Researcher: How does a small helical binder cover a surface that mixes glycine, alanine and larger hydrophobic residues with polar and acidic groups? That is the problem at this mostly helical site on glycosyl hydrolase 108 from Comamonadaceae.

The target sequence is MSAVAYINELIEREGGYVNDPKDSGGETKFGITLATARAYGYTGPMRDLPHATAQNIYLRRYWVEPKFHLVDEVYPALAECLLDFGVLAGQKTAAAQLQRALNVLNRQQADYDDLEDDGRIGTITLAALRAFLKKRGREGGGVLFGMVVARQSVYLQELAERRPKDEAFQYGWQLNRALGEFLGGKSFLPA

The starting minibinder is MRLSKKEFLRIFFRAMRRQERRLRKRGISFPLKKVRKALRYQAKRLYEATEGSPSALLGFVAGLQ

Predicted complex (target, then binder):
Amino acid sequence: MSAVAYINELIEREGGYVNDPKDSGGETKFGITLATARAYGYTGPMRDLPHATAQNIYLRRYWVEPKFHLVDEVYPALAECLLDFGVLAGQKTAAAQLQRALNVLNRQQADYDDLEDDGRIGTITLAALRAFLKKRGREGGGVLFGMVVARQSVYLQELAERRPKDEAFQYGWQLNRALGEFLGGKSFLPA
Amino acid sequence: MRLSKKEFLRIFFRAMRRQERRLRKRGISFPLKKVRKALRYQAKRLYEATEGSPSALLGFVAGLQ
Repeated sequence: MSAVAYINELIEREGGYVNDPKDSGGETKFGITLATARAYGYTGPMRDLPHATAQNIYLRRYWVEPKFHLVDEVYPALAECLLDFGVLAGQKTAAAQLQRALNVLNRQQADYDDLEDDGRIGTITLAALRAFLKKRGREGGGVLFGMVVARQSVYLQELAERRPKDEAFQYGWQLNRALGEFLGGKSFLPA
Repeated sequence: MRLSKKEFLRIFFRAMRRQERRLRKRGISFPLKKVRKALRYQAKRLYEATEGSPSALLGFVAGLQ
């Protein structure tokens, strides 16, 4: 599924305008808060936030800024996985999982040095990914992807186990997404 | 070699059950039941993206360590 198609499904799931006083994030539309919309240059009323503007905000925040679009040039299936996990857990958390997986697979730094697992994909992380795939080929790519999925699966377990009281609305949203269709198939992405 | 979807998922969830047992021995509650549907979605994605490659499952098992 393309990043655009994924983002469109997310927007449809998040729904329209909401201004719940119990939500610490304030008013939202398409799951985007006022603060985030302003940070990305939208100056109009939140109720009127256009779908195309929301799509651009999501793509910038979760695809372009974390450099997953550059991972996509090298390994599209991995990039899509990072997008999905970034929406769930934060883009820096997702990027750090890739960096940690590359570190485990560098043959004790024989193939490339350990990356900083800071969740900031840059030229060093992309060079390590390219070097890994060049050396290990399609089979090595499968190993890398499987390892990233495992770390995401552990995150899902920890998220389902830990439920911070002070973040109940945001945590409830992430938990419902993590459980998928657990609640009868009417949950948000990913279903 | 290419595993069937059924075999791939069976191996995936066997690894997750082993992880649950390891966490339980350390006194950590592990709600596999609560996340089973989400994990099945991830397993299907991994299966489809890697065409049922055993190497993907090797990476998955290693990543749980």

Modeller: It has to match both shape and chemistry with its three helices. Every structure and binding outcome here comes from computation, with nothing measured. Each mutant is compared with the template, meaning the best design so far.

Researcher: What does S55A do in the binder's third helix?

Modeller: It is predicted to be advantageous. Serine hydrogen-bonds to target E139, while alanine rests against it without that bond. Elsewhere, binder F30 gains contact with target E158 and E161. The hydrogen bond seems dispensable, and S55A enters the template.

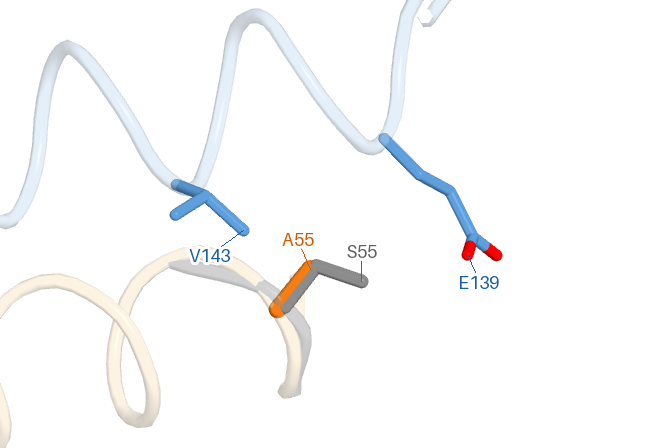
S55A near target E139 and V143, with the old side chain gray, the new one orange and target residues blue. Only one of the repeated predictions is pictured each time, with dashes for its possible hydrogen bonds; a bond that most other predictions lack is treated as absent in the text.

Researcher: And R45H, in the second helix?

Modeller: The prediction is severely damaging. Arginine lies against target C81, D84 and F145, but with histidine the binder has no reliable placement. Arginine's reach and positive charge probably suit this partly acidic patch, so R45 stays.

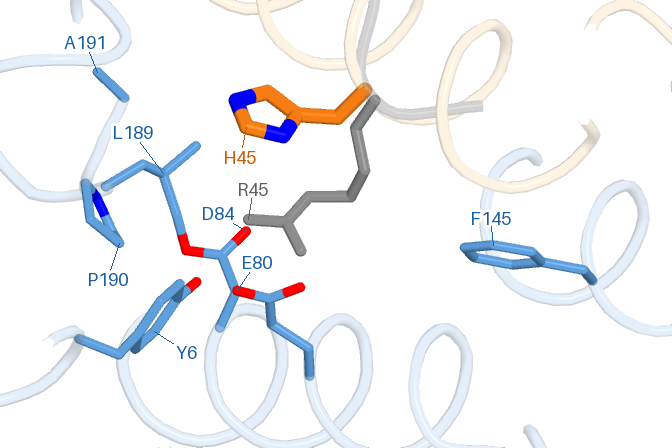
R45H overlaid on the template's pose, with target E80, D84 and F145.

Researcher: What about L32M/R45F, both in that helix?

Modeller: This pair is also predicted to be severely damaging. Phenylalanine leaves arginine's patch for target L183, position 32 loses its faint contact with target Q157, and the binder shifts. Losing arginine is a plausible cause, given R45H, although L32M may contribute.

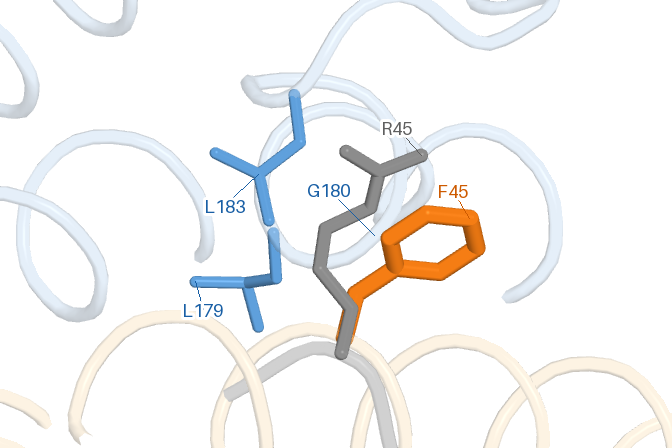
R45F with target L179, G180 and L183, the old binder overlaid on the new pose.

Researcher: How does M16Q/Y47F fare?

Modeller: It is predicted to be advantageous and becomes the template. In the first helix, methionine's packing against target S153 and Q157 gives way to a glutamine hydrogen bond with S153. The binder resettles, bringing its Q19 and L23 to target Q157 and its R26 to target E161, while its F30 loses contacts. Position 47 has no consistent target contact either way. An amide plausibly suits this polar patch, but neither substitution is isolated.

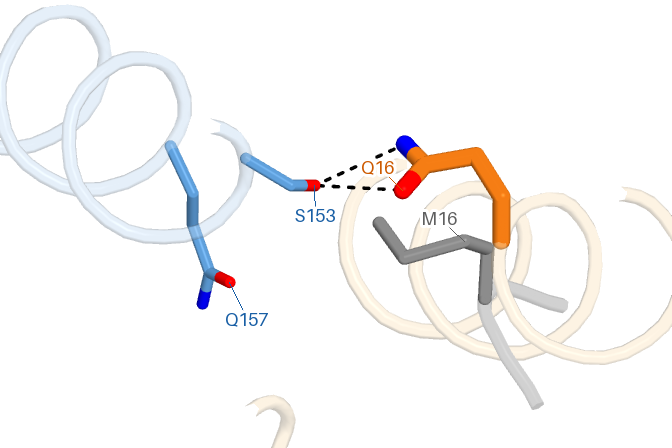
M16Q beside target S153 and Q157.

Researcher: What happens with Q19A/R26K in the first helix?

Modeller: Together they are advantageous in the prediction, and both carry forward. Alanine gives up the hydrogen bond to target Q157, lysine preserves the salt bridge to target E161, and binder L39 gains contact with target L156. The contacts do not clearly explain the gain or assign it to either substitution.

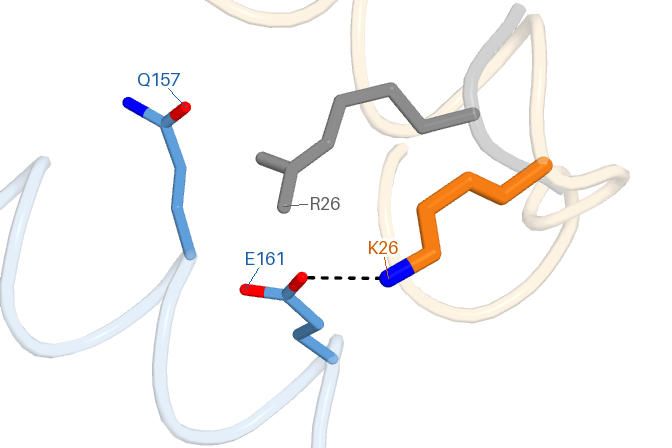
R26K beside target Q157 and E161.

Researcher: And L32K alone?

Modeller: It is predicted to be severely damaging. Neither side chain holds a contact with the target, so the interface offers no explanation. Leucine may support the binder's own fold, which could also matter in the mutant containing L32M.

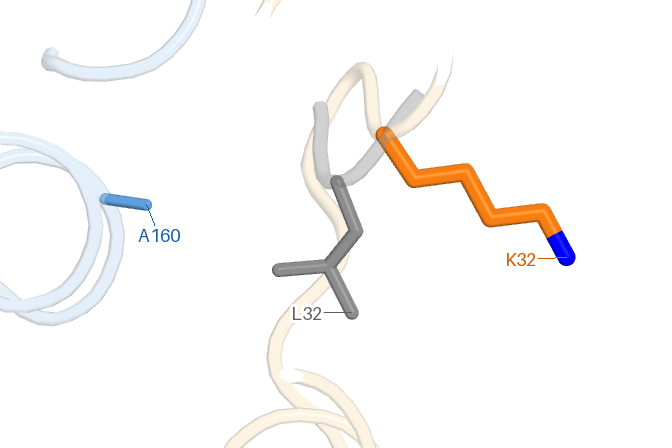
L32K with target A160.

Researcher: What does K26R/A38L do?

Modeller: The predicted effect is damaging, and the template stands. Position 26 keeps its salt bridge to target E161. In the second helix, alanine only grazes target L156, whereas leucine meets L156, F182 and L183, but binder L39 loses its own contact with L156. The extra bulk may displace a neighbour's packing, though the return to arginine could also count.

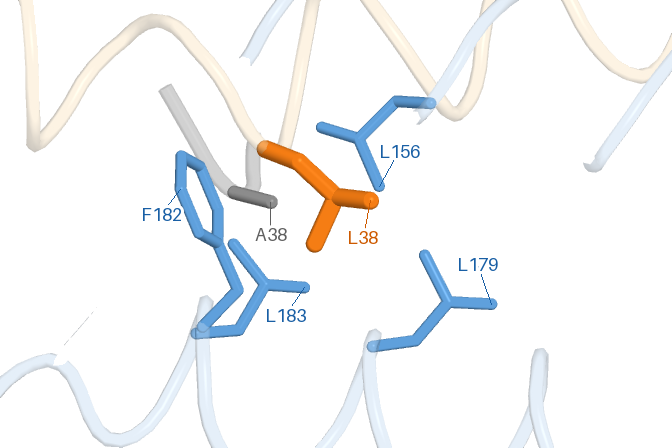
A38L among target L156, L179, F182 and L183.

Researcher: How about F12L/L46W, in the first and second helices?

Modeller: That is predicted to be severely damaging, with no dependable bound arrangement. In the template, F12 meets target V149, and L46 covers target F145 and G146. Glycine lets a partner approach the backbone closely, so tryptophan may not fit, while leucine at 12 may fall short. Either could be responsible.

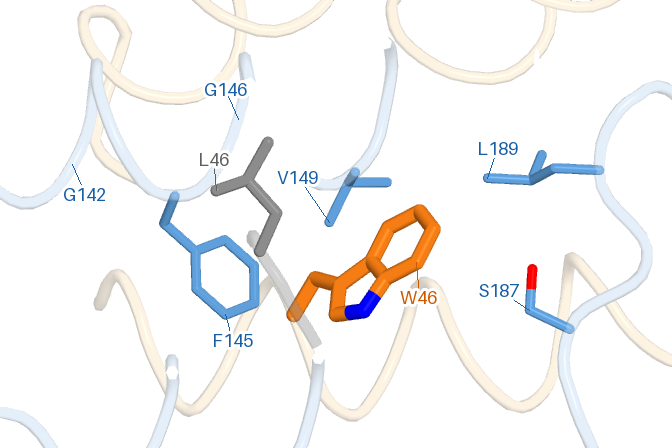
L46W with target G142, F145, G146 and V149.

Researcher: And Q16Y/A56Y?

Modeller: Severely damaging is again the prediction. Binder Q16 hydrogen-bonds to target S153 and binder A56 sits against target G142, but the mutant cannot be placed with confidence. A ring at 56 plausibly crowds the close approach of the third helix, although replacing glutamine may hurt too.

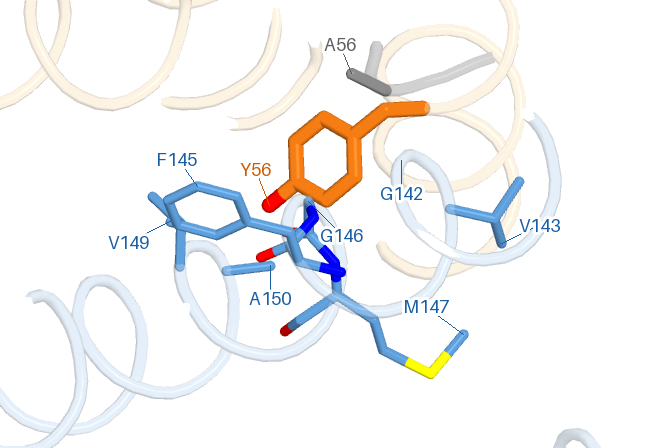
A56Y overlaid on the template's pose, with target G142, V143 and G146.

Researcher: What of L9F/A55S?

Modeller: It is predicted to be tolerated, with essentially no change, and is not adopted. Position 9 makes no lasting target contact with either residue. Serine restores the hydrogen bond to target E139, and binder A38 gains target L179, while binder L39 and A56 lose target L156 and G142 respectively. Again that hydrogen bond brings no evident benefit.

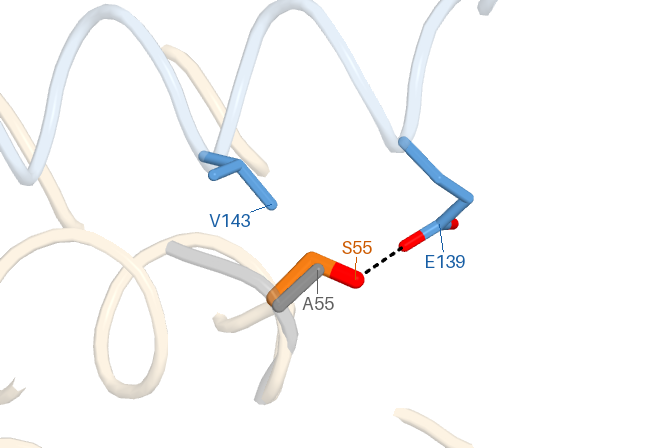
A55S beside target E139 and V143.

Researcher: How does A49Y/F60H compare?

Modeller: It comes out as severely damaging in the prediction. Tyrosine in the second helix keeps alanine's contact with target F145 and adds A77. Histidine in the third keeps target G146 and A150 but loses V149. The binder moves, and its R22 and L23 part from target E161. Histidine may be too polar for this patch, or tyrosine too bulky for its own.

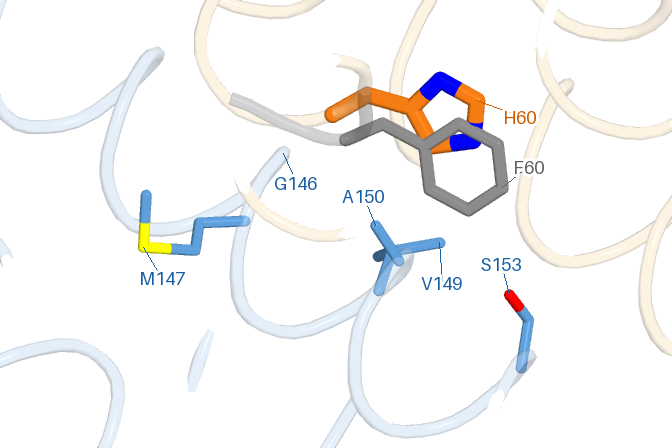
F60H with target G146, V149 and A150.

Researcher: What does K34E/A56R do?

Modeller: It is predicted to be severely damaging, leaving no convincing complex. In the template, K34 in the second helix lies along target L179 and L183, presumably using its hydrocarbon stem. Glutamate offers a shorter stem and the opposite charge, while arginine at 56 may not fit against target G142. Their effects cannot be separated.

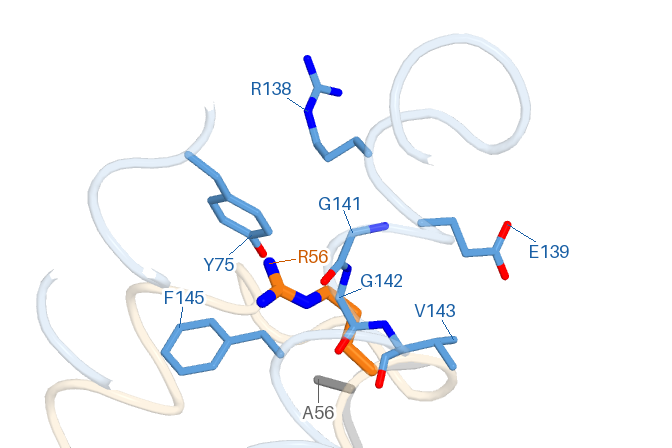
A56R overlaid on the template's pose, with target E139, G142 and F145.

Researcher: And hydrophobic residues at those positions, K34F/A56L?

Modeller: These too are predicted to be severely damaging. No reliable arrangement replaces the template's contacts with target L179, L183 and G142. Aromatic, charged and aliphatic replacements for binder A56 all accompany large losses, which suggests a size limit, though each comes with another substitution.

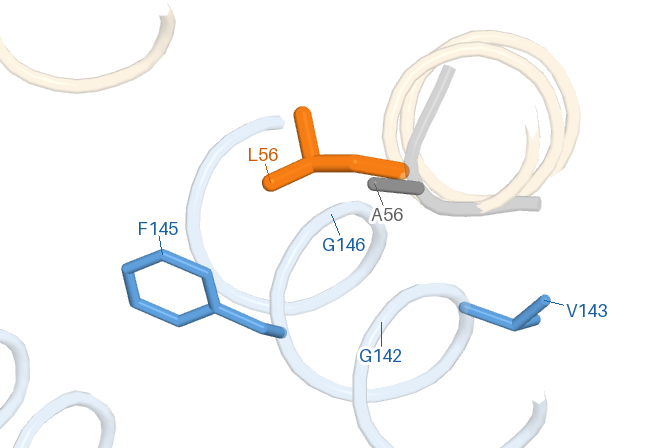
A56L with target G142, V143, F145 and G146.

Researcher: What about Y41W/F60M?

Modeller: The pair is severely damaging by prediction. Tyrosine in the second helix hydrogen-bonds to target E80 and leans on D84, whereas tryptophan lacks the hydroxyl and only brushes D84. Methionine at 60, like histidine, loses target V149. Binder R22, L39 and G63 also lose contacts. Both tyrosine's hydroxyl and phenylalanine's broad ring may matter.

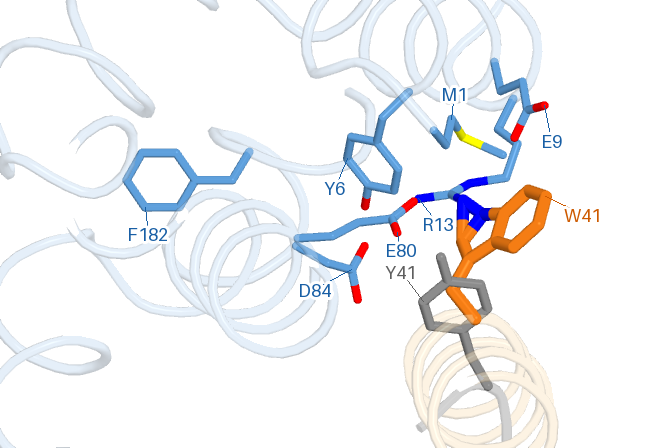
Y41W with target Y6, E80 and D84.

Researcher: And F60W/G63W, in the third helix?

Modeller: It is predicted to be severely damaging, and the binder's position becomes uncertain. In the template, F60 spans target G146, V149 and A150, while the G63 backbone hydrogen-bonds to target R151. Either tryptophan could hold the helices too far apart.

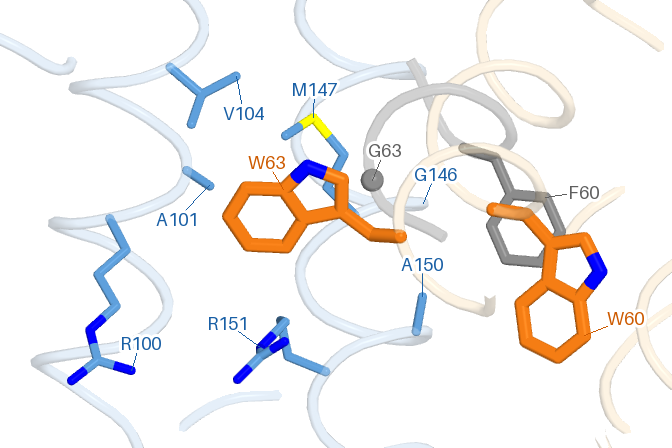
F60W/G63W with target G146, M147, A150 and R151.

Researcher: How does F12K/L46M fare?

Modeller: The predicted result is severely damaging. Lysine loses phenylalanine's contact with target V149 and only skims S153. Methionine makes glancing contact with target F145, G146 and V149 in place of leucine's firmer packing. The binder shifts and gains contacts elsewhere, but its Q16 loses the bond to target S153, and its R22 and L23 leave target E161. Poorer hydrophobic fit at either position is a reasonable inference.

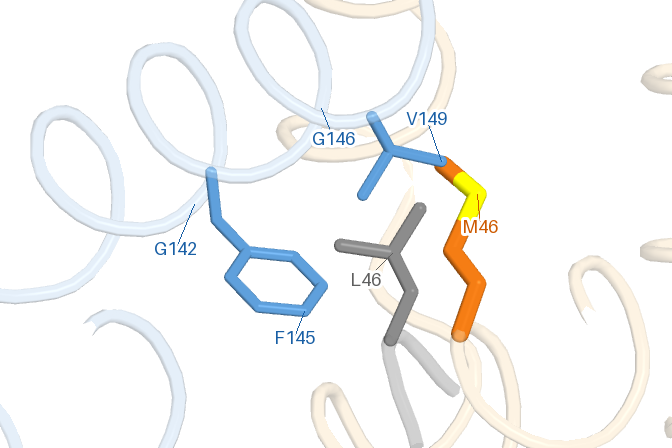
L46M with target G142, F145, G146 and V149.

Researcher: Which design is best overall?

Modeller: The one carrying M16Q/Q19A/R26K/Y47F/S55A, which is predicted to be far better than the start and has a confidently modelled interface.

Its sequence is MRLSKKEFLRIFFRAQRRAERRLRKKGISFPLKKVRKALRYQAKRLFEATEGSPAALLGFVAGLQ

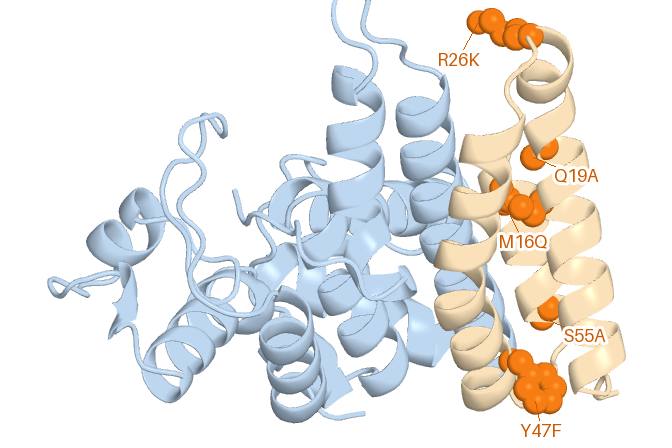
The whole final complex, with the target pale blue, the binder pale orange and side chains that differ from the start as orange spheres.

Researcher: What does this target want from a binder?

Modeller: The predictions favor closely fitted hydrophobic side chains along the target helix from G142 to A150, supplied by binder F12, L46 and F60, with small residues at 49, 56 and 63. Around them, they favor glutamine at 16 for target S153, tyrosine at 41 and arginine at 45 for the target's E80 and D84 patch, and positive charges at 22 and 26 for target E161. Binder K34 covers target L179 and L183, and alanine suffices at binder position 55.

They disfavor histidine at 45 and lysine at 32, each shown by a single substitution. Paired substitutions argue less directly against bulk facing the target's glycines and against replacing binder F60. An added contact or hydrogen bond does not by itself improve predicted binding.